# Case Study: A Nanobody on the Adhesin E-like Domain Protein of Pseudomonas

The target is the surface-adhesin protein E-like domain-containing protein from Pseudomonas, and the binder is a nanobody. Residues are numbered sequentially along each chain shown.

Target: MTATRTPIIVCAAALPVTAMGADTPKSAQDFQDSDTWHEVFKGANDQTVSTKGAVRTDAGRYEVWFKIESPLPHICHGNAFARSPADSVICESEKRSKAESSVSYYEINCARGTSRITQSIDYNFEGEVITQSDNESAKWTRPFPDSIGEGLNRLFCKQGN

Starting nanobody: QVQLVESGGGLVQAGGSLRLSCAASGSISDFLLAGWYRQAPGKQREVVATSTDDGKTYYADSVKGRFTISRDNDKNTVDLQMNNLKPEDTADYYCRAFLPNRRPRIRLYWGQGTQVTVSS

Every structure and every verdict on binding below was computed; no laboratory measurement supports them.

## The second loop and the base of the third

The first design carried T52D + F98Y. In the starting nanobody, T52 in CDR2 lay against the target's Y123, while F98 in CDR3 rested on the target's I121 and V129. T52D + F98Y was expected to improve binding, by a plain margin, and became the parent. In the model D52 kept its contact with Y123 and added a hydrogen bond to it, though it sat near the like-charged E100. Y98 held the same two contacts as F98. The new hydrogen bond may have helped, but the edits were not tested apart.

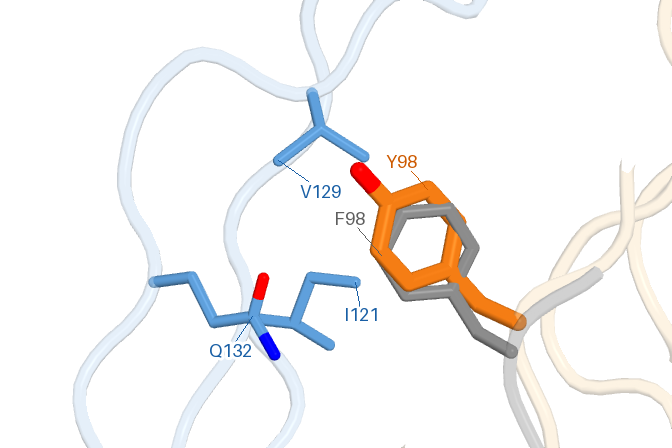
The F98Y edit, with the old side chain in gray, the new one in orange and the target's I121, V129 and Q132 in blue. The close-ups each come from a single predicted structure, whose polar contacts are dashed; only those that persist from model to model count as bonds in the text.

## The arm of the third loop

The next design paired R103W + I106Q. R103 had no lasting contact with the target. I106 sat against W65 and I121, and its backbone hydrogen-bonded to Q119. The R103W + I106Q variant showed much poorer predicted binding, so the parent stood. The model could not place the variant reliably, leaving no new contacts to read. Glutamine is a polar replacement for a greasy side chain beside W65 and I121, a likely handicap, but the pair does not show which edit did the harm.

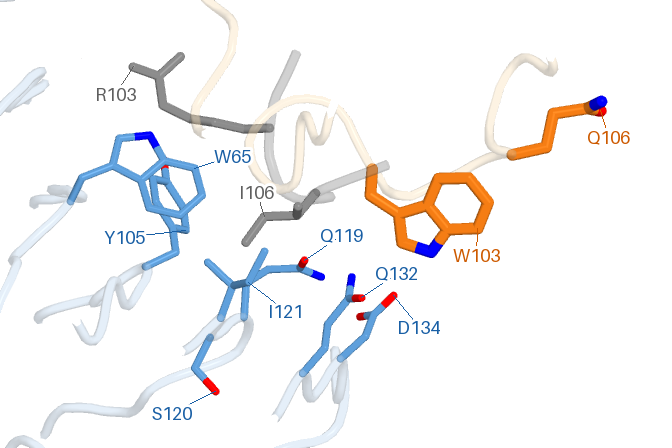
R103W + I106Q laid onto the parent's pose, near the target's W65, Q119 and I121.

R96Y came next, at the start of CDR3, where R96 made only a glancing contact with the target's G127. With R96Y, predicted binding came out far weaker than for the parent, which was kept. No dependable placement emerged. So slight a contact cannot account for so large a drop; the bulk of the tyrosine ring is one possible cause.

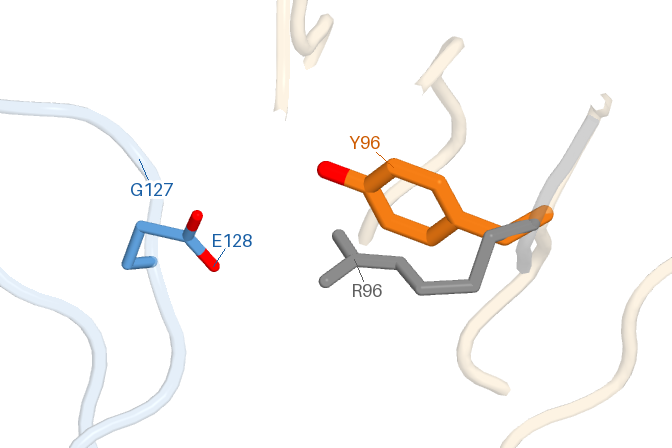
R96Y laid onto the parent's pose, near the target's G127 and E128.

Y98W then exchanged one aromatic side chain for another at the position that touched I121 and V129. It was expected to leave binding about as it was, and the parent was retained. W98 kept both contacts and gained a hydrogen bond to Q132. Elsewhere, K56 of the binder lost its packing against E100, and D52 no longer crowded that same glutamate. The gain at Q132 may simply have been offset by changes elsewhere.

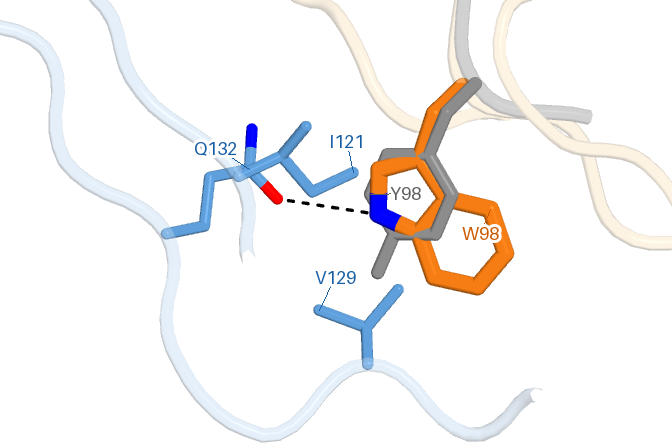
The Y98W edit beside the target's I121, V129 and Q132.

R103H returned to the arginine that had no steady partner on the target. The R103H variant showed far poorer predicted binding, and the parent remained in place. Its pose could not be trusted, and the parent's contacts do not explain the loss. Histidine is largely uncharged at neutral pH, so the missing positive charge near an acidic surface may matter.

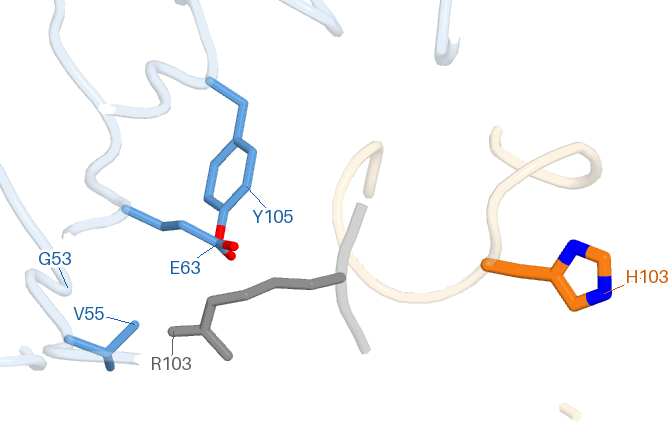
R103H laid onto the parent's pose, near the target's E63 and Y105.

## Y58 and R96

Y58K altered a well-connected CDR2 residue. Y58 hydrogen-bonded to E100 and lay across Y123, F125, E126 and G127 of the target. With Y58K, predicted binding came out far weaker than for the parent, which did not change. K58 formed a salt bridge with E100 but touched only F125 and E126 besides, and the side chain of the binder's T50 lost its hydrogen bond to the backbone of G127. Lysine has no aromatic ring to cover this patch, and the new charge pair probably could not make up for that.

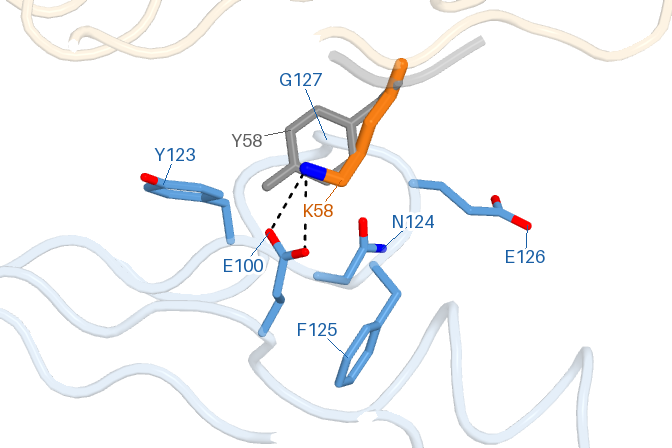
The Y58K edit beside the target's E100, Y123, F125, E126 and G127.

R96N revisited the residue that only grazed G127. It was expected to improve binding plainly, and R96N joined T52D + F98Y in the parent. N96 had no lasting contact with the target. D52 moved out of E100's immediate reach, and K56 lost its packing there. These contacts do not account for the gain; asparagine's small size may suit the spot.

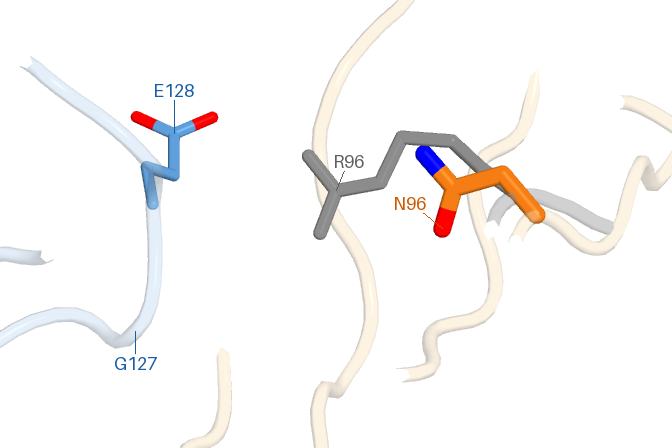
The R96N edit near the target's G127 and E128.

Y58M placed a flexible, nonpolar side chain where Y58 bonded to E100 and covered Y123, F125, E126 and G127. The Y58M variant showed much poorer predicted binding, so the parent was kept. M58 still touched all those residues, E100 included, but without the hydrogen bond. The pose shifted, T50 lost its bond to the backbone of G127, and D52 lost its packing against Y123. Like lysine, methionine lacks the aromatic ring, which is the likeliest common fault.

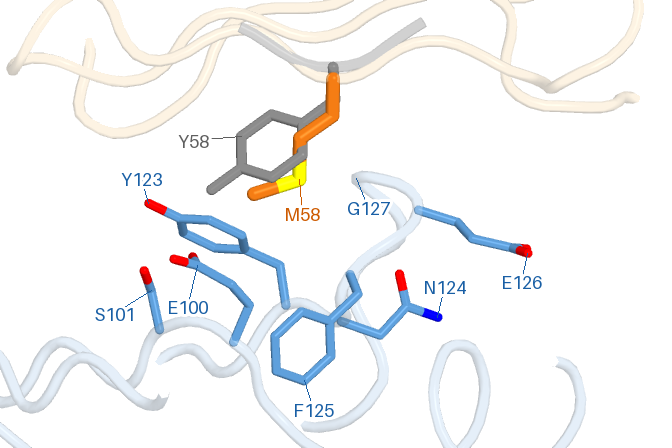
The Y58M edit beside the target's E100, Y123, F125, E126 and G127.

## From the first loop to the tip of the third

L32Y + D52Q changed two loops together. L32 in CDR1 sat against the target's V103, and D52 in CDR2 both hydrogen-bonded to Y123 and packed against it. With L32Y + D52Q, predicted binding came out far weaker than for the parent, which stood. No reliable pose was found. Tyrosine is bulkier and more polar than the leucine beside V103, and glutamine gives up aspartate's charge, but neither edit can be singled out.

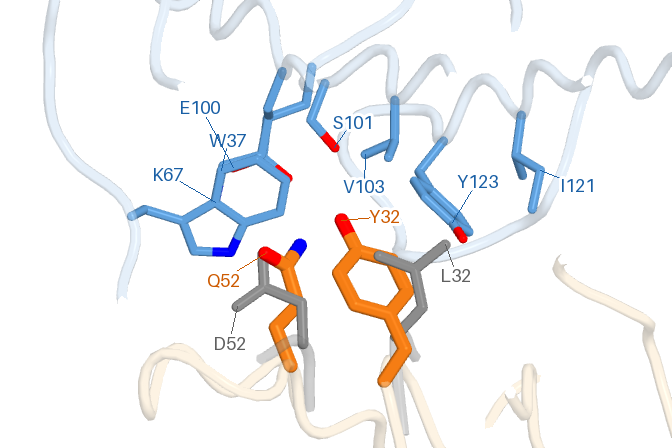
L32Y + D52Q near the target's V103, Y123 and E100.

P100N + R103Y altered two CDR3 residues that each made slight contact with the target's W65. The pair was expected to weaken binding severely, and the parent was unchanged. Again the model settled on no dependable placement. R103Y removed a positive charge, as R103H had done, which may be part of the cause; the share owed to P100N is unknown.

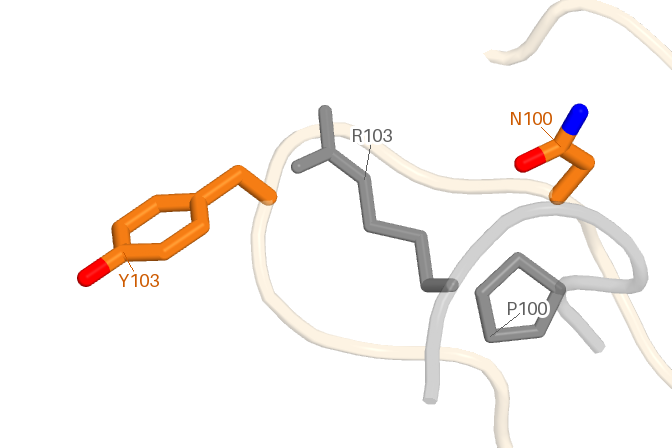
P100N + R103Y laid onto the parent's pose, with no target residue close enough to be drawn.

P100I tested position 100 alone, where proline only brushed W65. The P100I variant showed plainly better predicted binding, and isoleucine was carried forward. I100 now packed properly against W65, and its backbone hydrogen-bonded to that residue. Nearby, L32 reached Y123 and K56 regained its packing on E100, while K56 lost a hydrogen bond to S101. A larger nonpolar side chain against the tryptophan is a reasonable explanation.

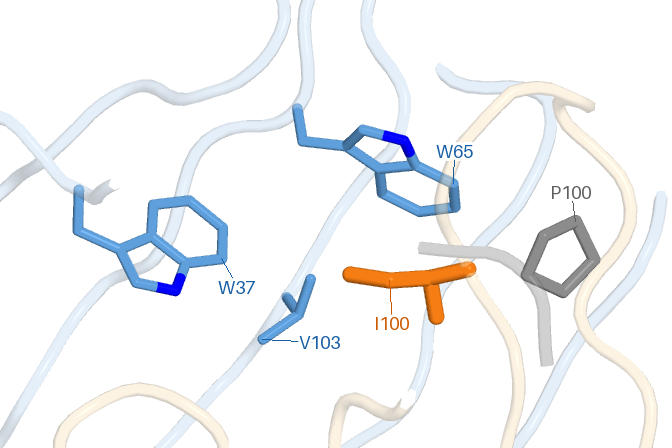
The P100I edit beside the target's W65, W37 and V103.

## The inner faces of the first and second loops

T50Y enlarged a small CDR2 residue whose side chain hydrogen-bonded to the backbone of the target's G127 and lay against that glycine. With T50Y, predicted binding came out far weaker than for the parent, which was retained. No trustworthy pose resulted. Tyrosine is probably too large for a place where threonine fitted closely.

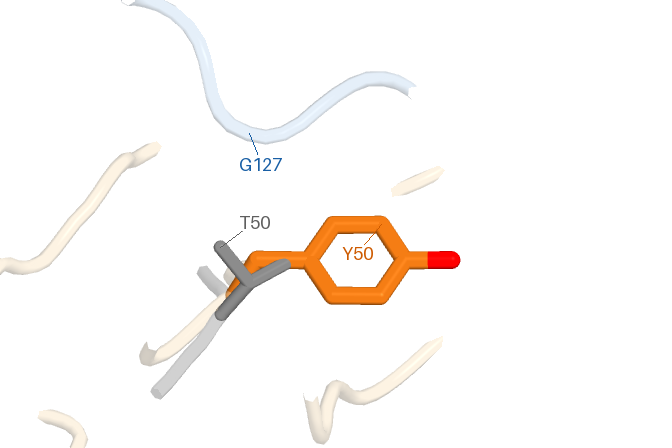
The T50Y edit beside the target's G127.

L33Y turned to CDR1, where L33 rested on the target's Y123. It was expected to weaken binding greatly, so the parent stayed. The variant had no reliable placement. The ring is larger than leucine and may not have fitted.

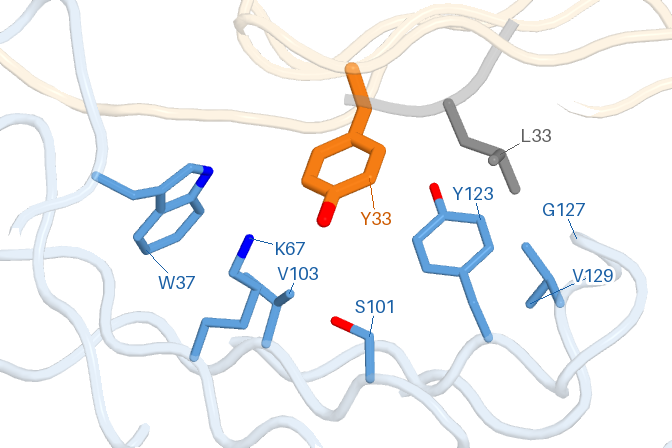
The L33Y edit near the target's Y123, V103 and G127.

D52S + D53I removed two acids from CDR2. D52 hydrogen-bonded to Y123 and packed on it, close to the like-charged E100; D53 hydrogen-bonded to W37, lay against it, and formed a salt bridge with K52 of the target. The D52S + D53I variant showed far poorer predicted binding, and the parent held. S52 kept only its packing on Y123, and I53 only its packing on W37. The binder's D30 took up a salt bridge with K52, but T50 lost its bond to the backbone of G127. Losing D53's charge opposite K52 is a plausible cause, though the two edits were not separated.

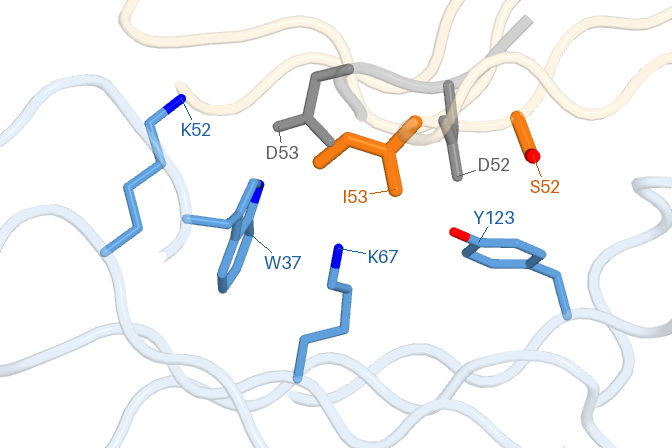
D52S + D53I beside the target's W37, K52, K67 and Y123.

L33F tried a ring without tyrosine's hydroxyl at the leucine that touched Y123. With L33F, predicted binding came out far weaker than for the parent, which was kept. Once more there was no dependable pose. Since both aromatic replacements failed in the predictions, size or shape is a likelier problem than polarity.

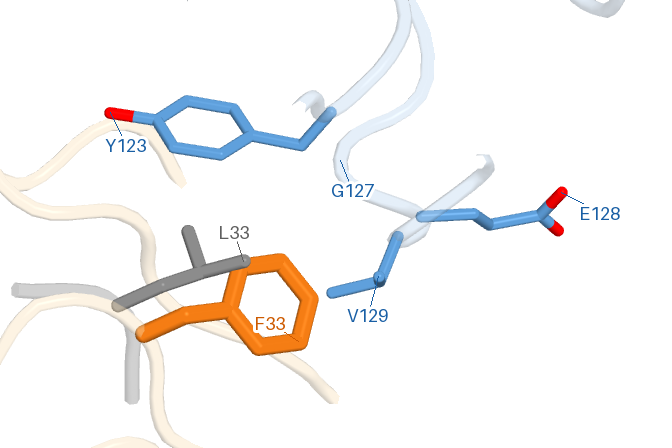
The L33F edit near the target's Y123, G127, E128 and V129.

F31M changed a CDR1 residue with no steady contact on the target. It was expected to improve binding plainly, and was carried forward. M31 made no lasting contact either. Around it, D30 gained a salt bridge with K52, L32 exchanged Y123 for I121, and T50's side chain bonded to the backbone of E126 instead of G127. Y58 lost its packing on G127. Any benefit must therefore be indirect, perhaps through the salt bridge at D30.

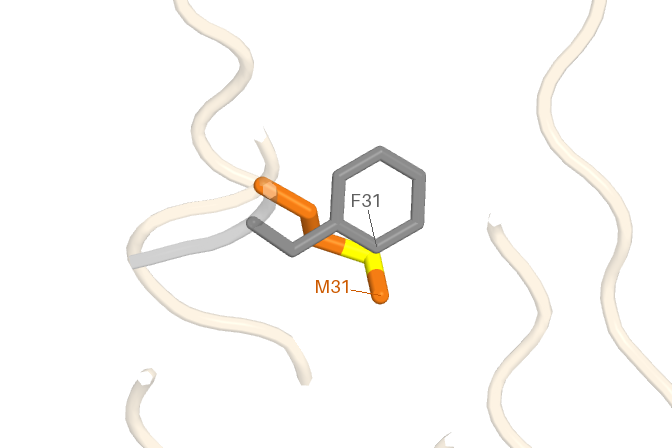
The F31M edit, with no target residue close enough to be drawn.

## The assembled interface

The best design combined F31M, T52D, R96N, F98Y and P100I. Its predicted binding was far better than that of the starting nanobody, with a confidently modelled interface.

Final nanobody: QVQLVESGGGLVQAGGSLRLSCAASGSISDMLLAGWYRQAPGKQREVVATSDDDGKTYYADSVKGRFTISRDNDKNTVDLQMNNLKPEDTADYYCNAYLINRRPRIRLYWGQGTQVTVSS

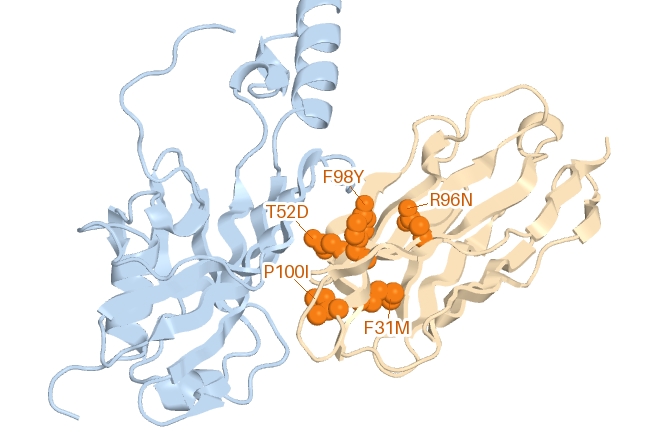
The whole final complex, with the target in pale blue, the binder in pale orange and the side chains that differ from the start as orange spheres.

## What this target wants from a binder

The predictions favor a nonpolar and aromatic core bordered by well-placed charges. At position 58, tyrosine is preferred: lysine and methionine both fared far worse, even where contacts survived. Position 33 favors leucine over larger rings, and position 50 a small threonine that can bond to the target's backbone. Position 98 accepts tyrosine or tryptophan against I121 and V129, while position 100 favors isoleucine against W65.

Charge matters at the edges. D53 faces K52, D54 faces K67, K56 faces E69 and E100, and R105 faces D134 and E136. Only D53 among these was edited, and only alongside D52, so its importance is inferred. R103 is best left as arginine: histidine alone did badly, as did the pairs containing tryptophan or tyrosine. In the final model it forms a salt bridge with E136.

The predictions advise against a bulky ring at positions 33, 50 or 96, and suggest caution with polar replacements at I106 and with changes at L32, which were tested only in pairs. Positions 31 and 96 show that a residue without steady contact can still matter, for reasons the contacts leave open.